Nanobody substitutions against a Pseudomonadota toxin

An isoleucine on one strand of the target, a toxin from Pseudomonadota, lay at the center of the site addressed by this nanobody. An aspartate and a leucine sat on the same strand, a lysine and a glutamate lay on nearby strands, and a loop supplied a histidine. All structures and outcomes described here were computed, and none has been confirmed by experiment.

Target sequence: MYYNQTDVVYEYSKEKSLLLKEGRGISFEEVVVAIENAGLLDIVLHPNTVKYAHQKMYVVEINNYAYLVPFVEKQNGVFLKTIFPCRKTTKKYLNSGMKVGIHEKK

Starting nanobody: QWQLVESGGGLVQAGGSLRLSCTASGFTSTISVMGWYRQTAGNEREWVAFILRGGTTYYADSVKGRFTISRDNAKNTVYLQMNSLKPEDTAVYYCAAAASDESGERHWGQGTPVTVSS

This is the structural model for those sequences.
Amino acid sequence: MYYNQTDVVYEYSKEKSLLLKEGRGISFEEVVVAIENAGLLDIVLHPNTVKYAHQKMYVVEINNYAYLVPFVEKQNGVFLKTIFPCRKTTKKYLNSGMKVGIHEKK
Amino acid sequence: QWQLVESGGGLVQAGGSLRLSCTASGFTSTISVMGWYRQTAGNEREWVAFILRGGTTYYADSVKGRFTISRDNAKNTVYLQMNSLKPEDTAVYYCAAAASDESGERHWGQGTPVTVSS
Repeated sequence: MYYNQTDVVYEYSKEKSLLLKEGRGISFEEVVVAIENAGLLDIVLHPNTVKYAHQKMYVVEINNYAYLVPFVEKQNGVFLKTIFPCRKTTKKYLNSGMKVGIHEKK
Repeated sequence: QWQLVESGGGLVQAGGSLRLSCTASGFTSTISVMGWYRQTAGNEREWVAFILRGGTTYYADSVKGRFTISRDNAKNTVYLQMNSLKPEDTAVYYCAAAASDESGERHWGQGTPVTVSS
């Protein structure tokens, strides 16, 4: 019992993950890997609190770009709803003054 | 208006323990996320631990297994139990809360200094 930490269980639609990868270039699997490897930048609420009250979102860095990942809590983890690439969030959380374009991060 | 009040910081020897607490008041809506950030001189504030309203917890890799976040639902209070403290944990620790008020913005406490001497 050296570490008694409980990892978060991430659930999501596998079918939606494939569609997001094809359409938006990022899958839920990549999001989970990023969260577990120091890519979680913050947990925030959706700014439209009238329509999306209490909608929590991860802020996740992948390849020097920030993604918003809406999720809901479940008894033993979370369910990931979707993935939004977000230019405003990228500017807010990541320093872009030294780099050009979102695909040139190494 | 809203207020976050931290306490429990101080000076402790390496290997020691501290318990931080933070009480939220004046919020008109449910606090969905509470957590702790820390900041050292010349660096950006970094998250340490989060706890969601439903009880799910997150820890930065540097504190996993040593720190435990918890909350008292009745008092809107969050705690950070810090064990096996290292000099690298020396920072100003900030309580943070996000609630579904007008903007959903993060609210900050004033910070409580923690110094871990070797």

Residues are numbered sequentially along each chain, without an antibody numbering scheme. In the starting model, binder V33, F50, L52 and Y58 gathered around target I43, while binder S32 and A98 rested against target L45. Binder Y37 and R106 engaged target D42, binder G54 and T56 hydrogen-bonded to target E73, and binder S100 did the same with target H54. Each round compared one substitution with the working design, meaning the best sequence up to that point.

In round 1, V33A within CDR1 of the binder was predicted to strongly disfavor binding to the target. The valine had packed against target I43 and K56, whereas the alanine variant could not be placed with confidence. Removing two methyl groups probably left a gap beside the central isoleucine, and the starting sequence remained the working design.

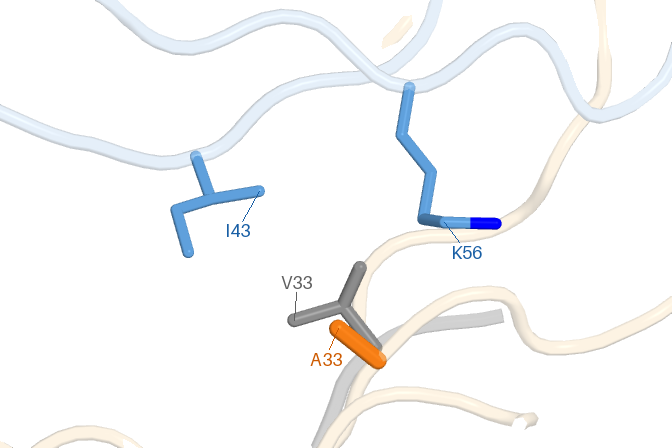
V33A laid onto the earlier pose, with the old side chain in gray, the new one in orange, and target I43 and K56 in blue. Each close-up shows one of several predicted models, with close polar atoms joined by dashes; a bond that most other predictions lack is treated as absent in the text.

Round 2 checked S32A in silico, and it looked like a large downgrade. This CDR1 serine had rested on target L45, and without it no reliable complex emerged. Alanine differs only in lacking the hydroxyl, which suggested that a polar group mattered here, although the serine had shown no hydrogen bond to the target.

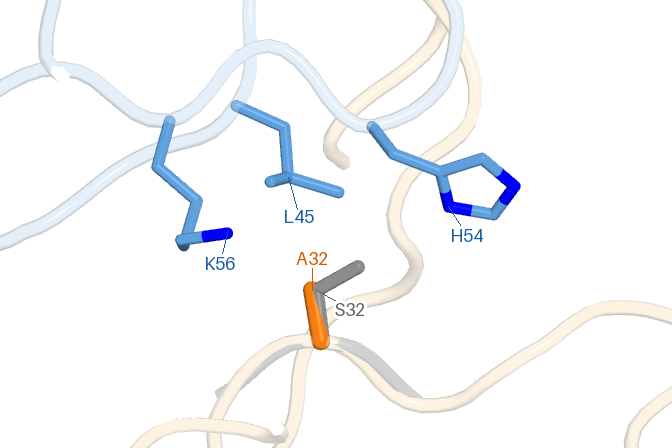
S32A laid onto the earlier pose, with target L45, H54 and K56.

Round 3 flagged S100L as probably binding far more loosely than the working design. The CDR3 serine had hydrogen-bonded to target H54, and the leucine variant had no dependable pose. A leucine side chain cannot make that bond, and its branched, nonpolar bulk may have been a poor match for this part of the target loop.

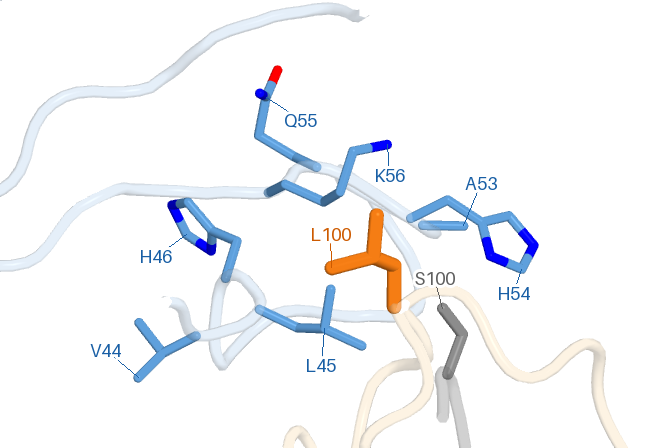
S100L laid onto the earlier pose, with target V44, L45, H46 and A53 through K56.

For this binder, E102L in round 4 was predicted to be binding-neutral. The CDR3 glutamate had only grazed target P47. The variant docked differently, with the leucine just reaching target N37. Neither side chain made a substantial contact, and the substitution was not carried forward.

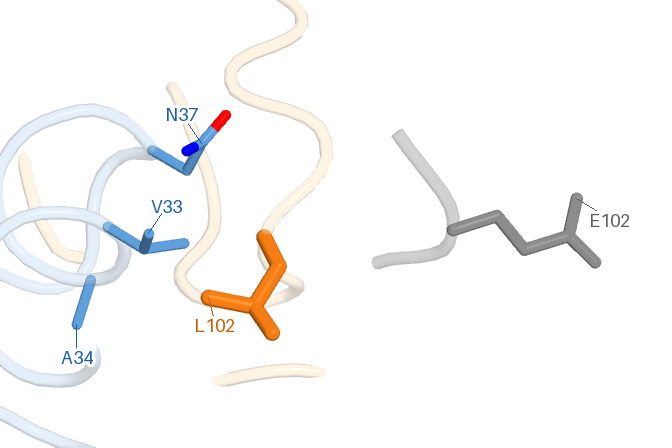
E102L with the old binder laid onto the new pose, beside target V33, A34 and N37.

In round 5, G54D within CDR2 weighed heavily against modelled binding. The glycine backbone had hydrogen-bonded to target E73, and the variant's placement was uncertain. Aspartate would bring a negative charge next to that glutamate and restrict a backbone that glycine leaves flexible. Either effect could have accounted for the loss.

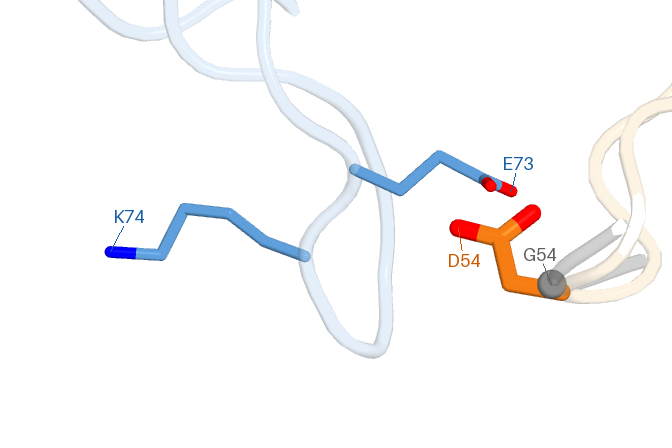
G54D laid onto the earlier pose, with target E73 and K74.

Checked computationally in round 6, G104K looked like a wash. The CDR3 glycine had lightly brushed target L45, while the lysine, in a changed pose, found no consistent partner. The added positive charge apparently had nothing to engage, and glycine stayed.

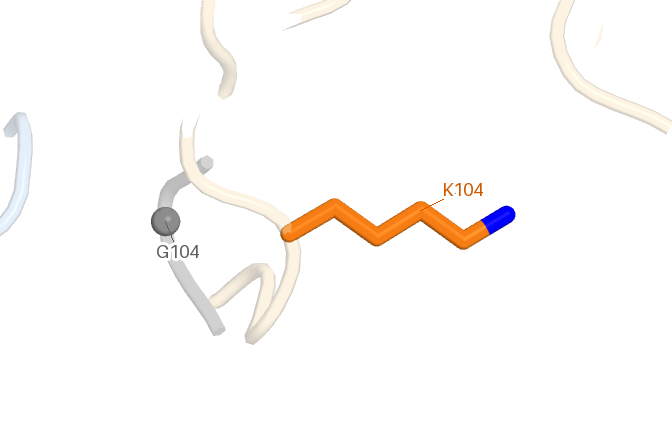
G104K with the old binder laid onto the new pose and no target residue near enough to draw.

Round 7 flagged R53S as likely to bind far more tightly than the working design. The CDR2 arginine had made only glancing contact with target E73, and the serine was similarly marginal against target K56 and E73. The gains appeared elsewhere, as binder S32 now packed against target K56 and binder S100 made a backbone hydrogen bond to target T49. Removing a long, positive side chain near the target lysine plausibly let the loops settle more closely. R53S entered the working design.

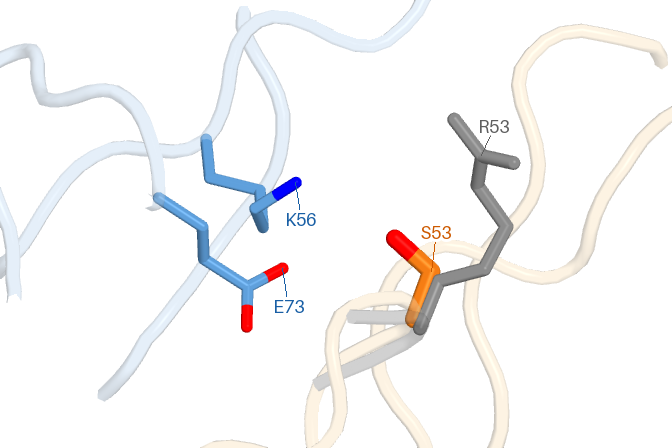
R53S with target K56 and E73.

For this binder, G104L in round 8 was predicted to hinder binding severely. The glycine had skimmed target L45 and T49, and the leucine packed against target P47. Alongside that new contact, however, binder S32 lost its packing with target L45 and K56, and binder S100 lost its backbone bond to target T49. The leucine seemed to gain a peripheral contact by displacing more useful ones. Since lysine had been tolerated in an earlier design and another pose, size alone was an incomplete explanation.

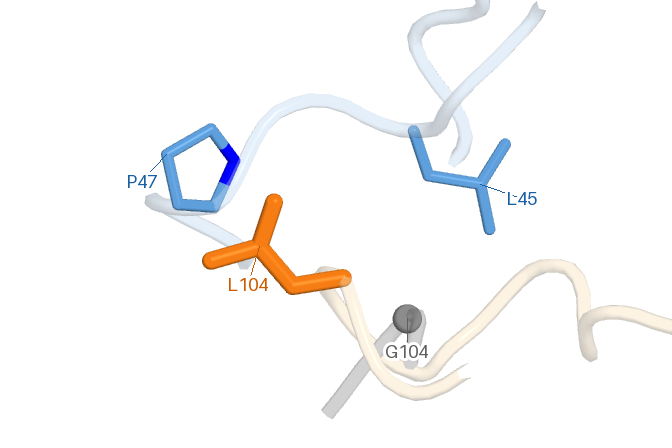
G104L with the old binder laid onto the new pose, beside target L45 and P47.

In round 9, V33Q within CDR1 strongly disfavored binding in the prediction. The valine's packing against target I43 and K56 gave way to a complex that could not be modelled with confidence. Glutamine is longer and ends in a polar amide, which is costly to bury without partners. Together with V33A, this suggested a need for compact hydrophobic bulk.

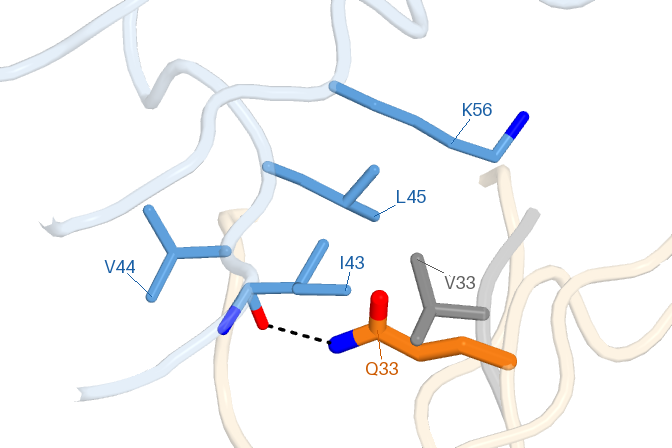
V33Q with target I43, V44, L45 and K56.

Round 10 checked E102S in silico, and it looked like an upgrade. Neither the glutamate nor the serine held a steady contact with the target, and binder S100 lost its backbone hydrogen bond to target T49, so the contacts did not explain the gain. An effect on the shape of CDR3 was possible. Charge removal alone was a doubtful explanation, because leucine had brought no benefit here earlier. E102S joined R53S in the working design.

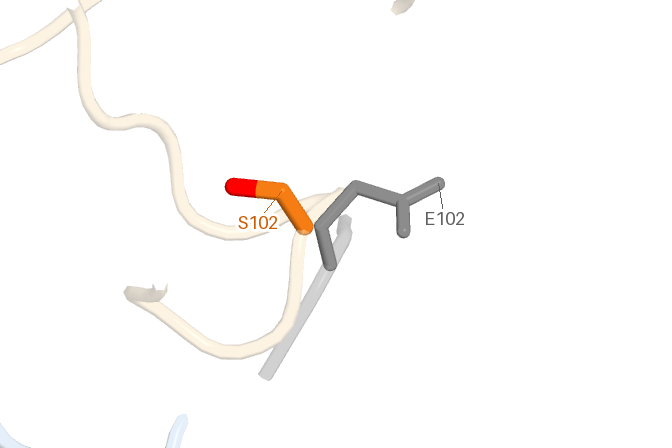
E102S, with no target residue near enough to draw.

Round 11 flagged S32E as probably a tighter binder than the working design. The serine had packed against target L45 and K56. Glutamate kept both contacts, added packing and a hydrogen bond with target H54, and formed a salt bridge with target K56. Binder S53 also gained a hydrogen bond to that lysine. The longer side chain appeared to suit this mixed surface, offering methylene groups to the leucine and a carboxylate to the histidine and lysine. That reading also fitted the poor showing of alanine, which has neither reach nor polarity. S32E was carried forward.

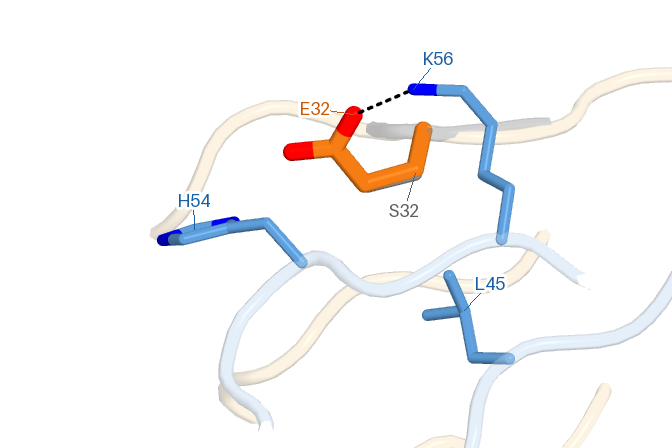
S32E with target L45, H54 and K56.

For this binder, S103L in round 12 was computed to be binding-neutral. Serine and leucine alike sat at the fringe of target P47 and T49, so the larger CDR3 side chain found no real packing. Binder framework residue F67 lost a backbone hydrogen bond to target Q5 at no evident cost. The serine was retained.

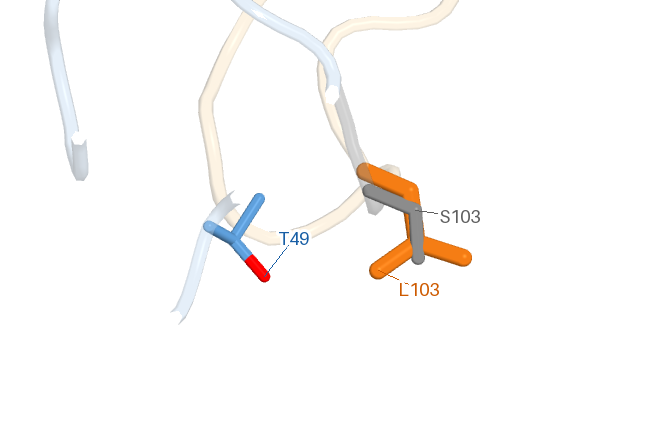
S103L with target T49.

In round 13, T56L within CDR2 had a neutral influence on predicted binding. The threonine had packed against target V8 and hydrogen-bonded to target E73 through both backbone and side chain. Leucine gave up those bonds and lay against target V8 and G77, while binder S53 picked up a hydrogen bond to target E73. The added packing and the replacement bond may have offset the loss. The working design kept threonine.

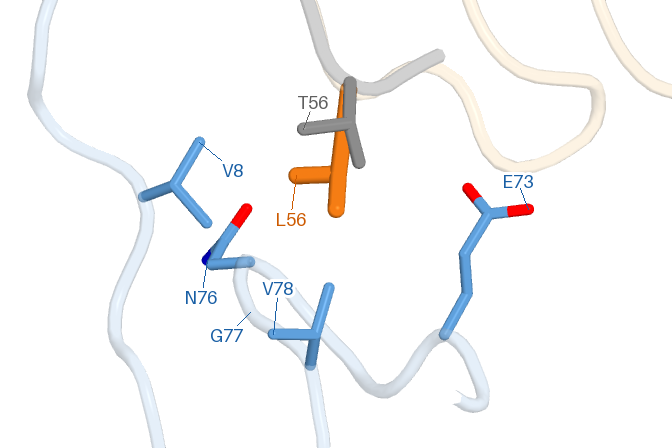
T56L with target V8, E73, N76, G77 and V78.

Checked computationally in round 14, A99V looked no better and no worse. Both residues at this CDR3 position scarcely reached target L45. Binder S100 traded packing against target T49 for packing against target H54, while contacts from binder V33 to target I43 and from binder E44 to target K99 dropped away. The extra bulk seemed to reshuffle the interface without net benefit, and it was not adopted.

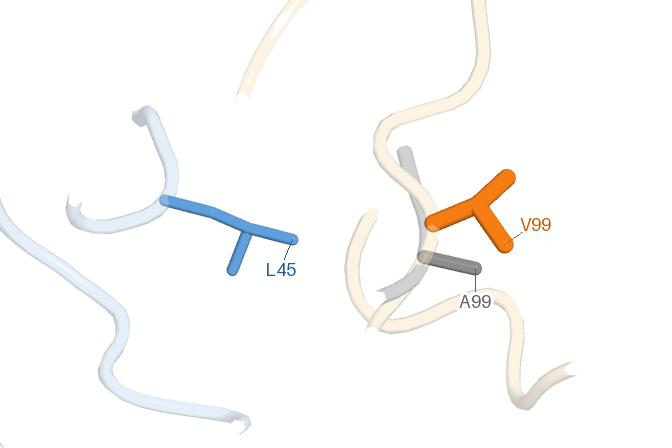
A99V with target L45.

Round 15 flagged A99S as probably indistinguishable from the working design in binding. Serine, like alanine, made only faint contact with target L45, and binder E44 again lost its contact with target K99. With a polar and a branched nonpolar replacement both tolerated, this side chain appeared to contribute little directly. Alanine remained.

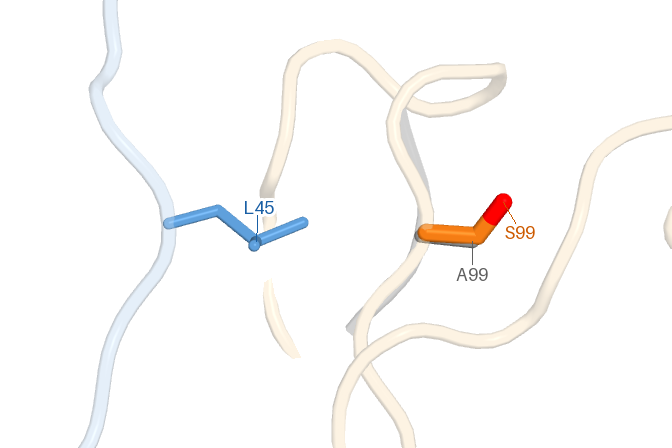
A99S with target L45.

For this binder, V33M in round 16 was expected to hinder binding. Where valine had packed against target I43 and K56, methionine stretched along target I43, V44 and L45. Binder E32 lost its packing with target K56, and binder S100 lost its packing with target T49. Methionine's hydrophobic character may explain why the penalty was milder than those seen earlier for alanine and glutamine, but its length apparently disturbed the arrangement around the lysine.

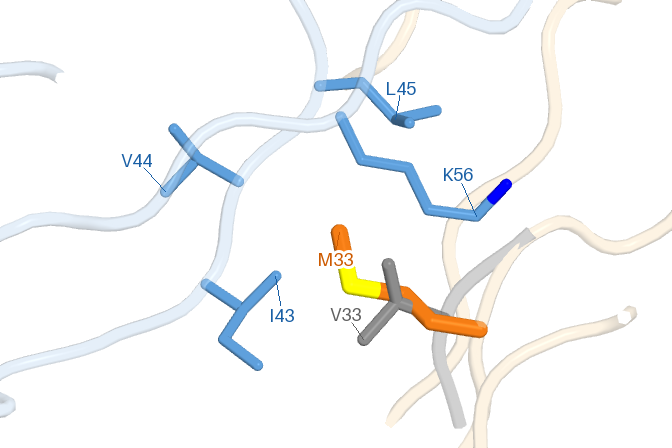
V33M with target I43, V44, L45 and K56.

In round 17, S100N within CDR3 left predicted binding about unchanged. The serine had packed against target T49 and hydrogen-bonded to both the backbone and side chain of target H54. Asparagine bonded to the backbones of those two residues and packed against them and target A53. Elsewhere, binder Y37 gained packing with target D42, and binder E44 lost contact with target K99. Set beside S100L, this suggested that a larger residue was acceptable if it could still hydrogen-bond to the loop. Serine was kept.

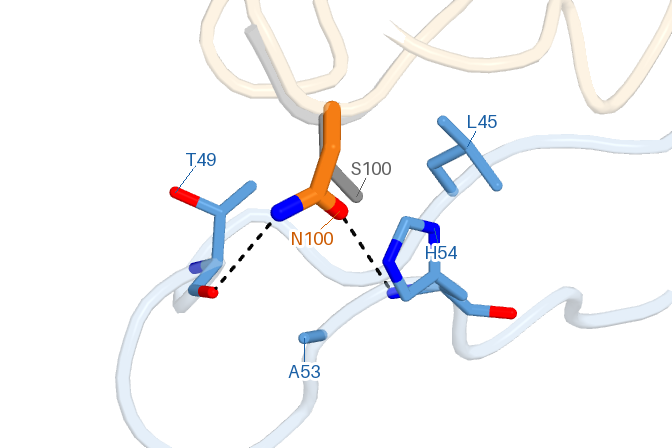
S100N with target L45, T49, A53 and H54.

Round 18 checked L52K in silico, and it looked like a major downgrade. The CDR2 leucine had nestled among target I43, K56, F71 and E73, and no trustworthy pose was found for the variant. Although target E73 offered a possible partner, lysine would probably have put a charge against the nonpolar isoleucine and phenylalanine, close to the target's own lysine. The leucine stayed.

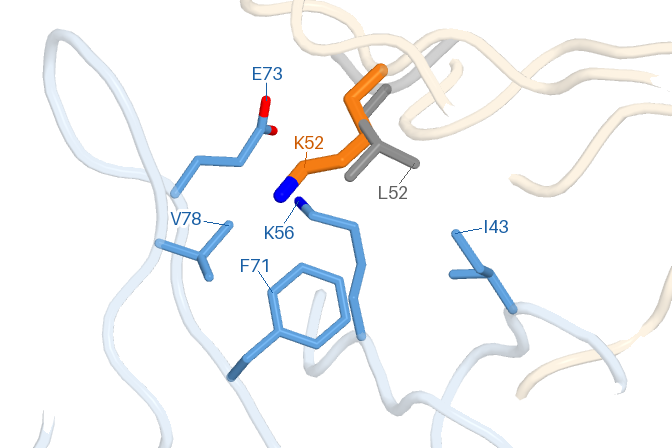
L52K laid onto the earlier pose, with target I43, K56, F71, E73 and V78.

The best design overall carried S32E/R53S/E102S. It ranked far above the starting nanobody in predicted binding, and its interface was modelled with confidence.

Final nanobody: QWQLVESGGGLVQAGGSLRLSCTASGFTSTIEVMGWYRQTAGNEREWVAFILSGGTTYYADSVKGRFTISRDNAKNTVYLQMNSLKPEDTAVYYCAAAASDSSGERHWGQGTPVTVSS

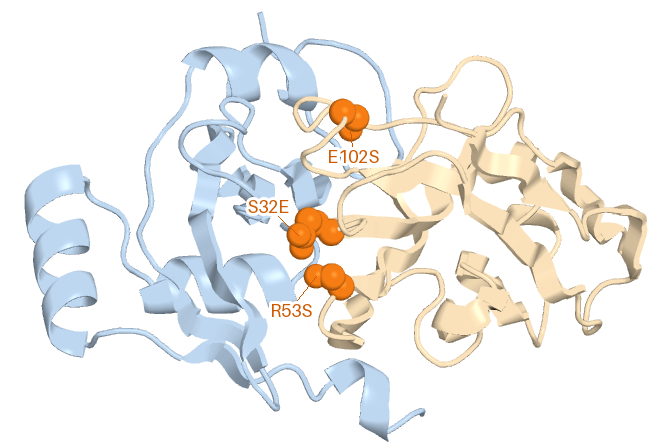
The whole final complex, with the target in pale blue, the binder in pale orange and the side chains of S32E/R53S/E102S as orange spheres.

The predictions favored a closely fitted hydrophobic center on target I43, supplied by binder V33, F50, L52 and Y58. Valine was the best residue tried at binder position 33, and leucine was far preferable to lysine at 52. Around that center they favored polar partners for target K56 and H54: glutamate at binder position 32, a small serine in place of arginine at 53, and a hydrogen-bonding serine or asparagine at 100. Target E73 was held by the backbone of binder G54, G55 and T56 and by the threonine hydroxyl, although leucine was an even trade at 56. Binder Y37 and R106 against target D42, binder W47 against target L40 and binder A98 against target L45 appeared in both the starting and final models, but like binder F50 and Y58 they were never varied.

Binder positions 99 and 103 tolerated the replacements tried, and serine was preferred at 102 without a direct contact to account for it. The predictions argued against shrinking or lengthening V33, reducing position 32 to alanine, placing lysine at 52 or aspartate at 54, and putting leucine at 100 or 104. Added hydrophobic bulk in CDR3 never improved predicted binding. The favored binder kept its nonpolar core snug and met the target's lysine and histidine with acidic or small polar side chains.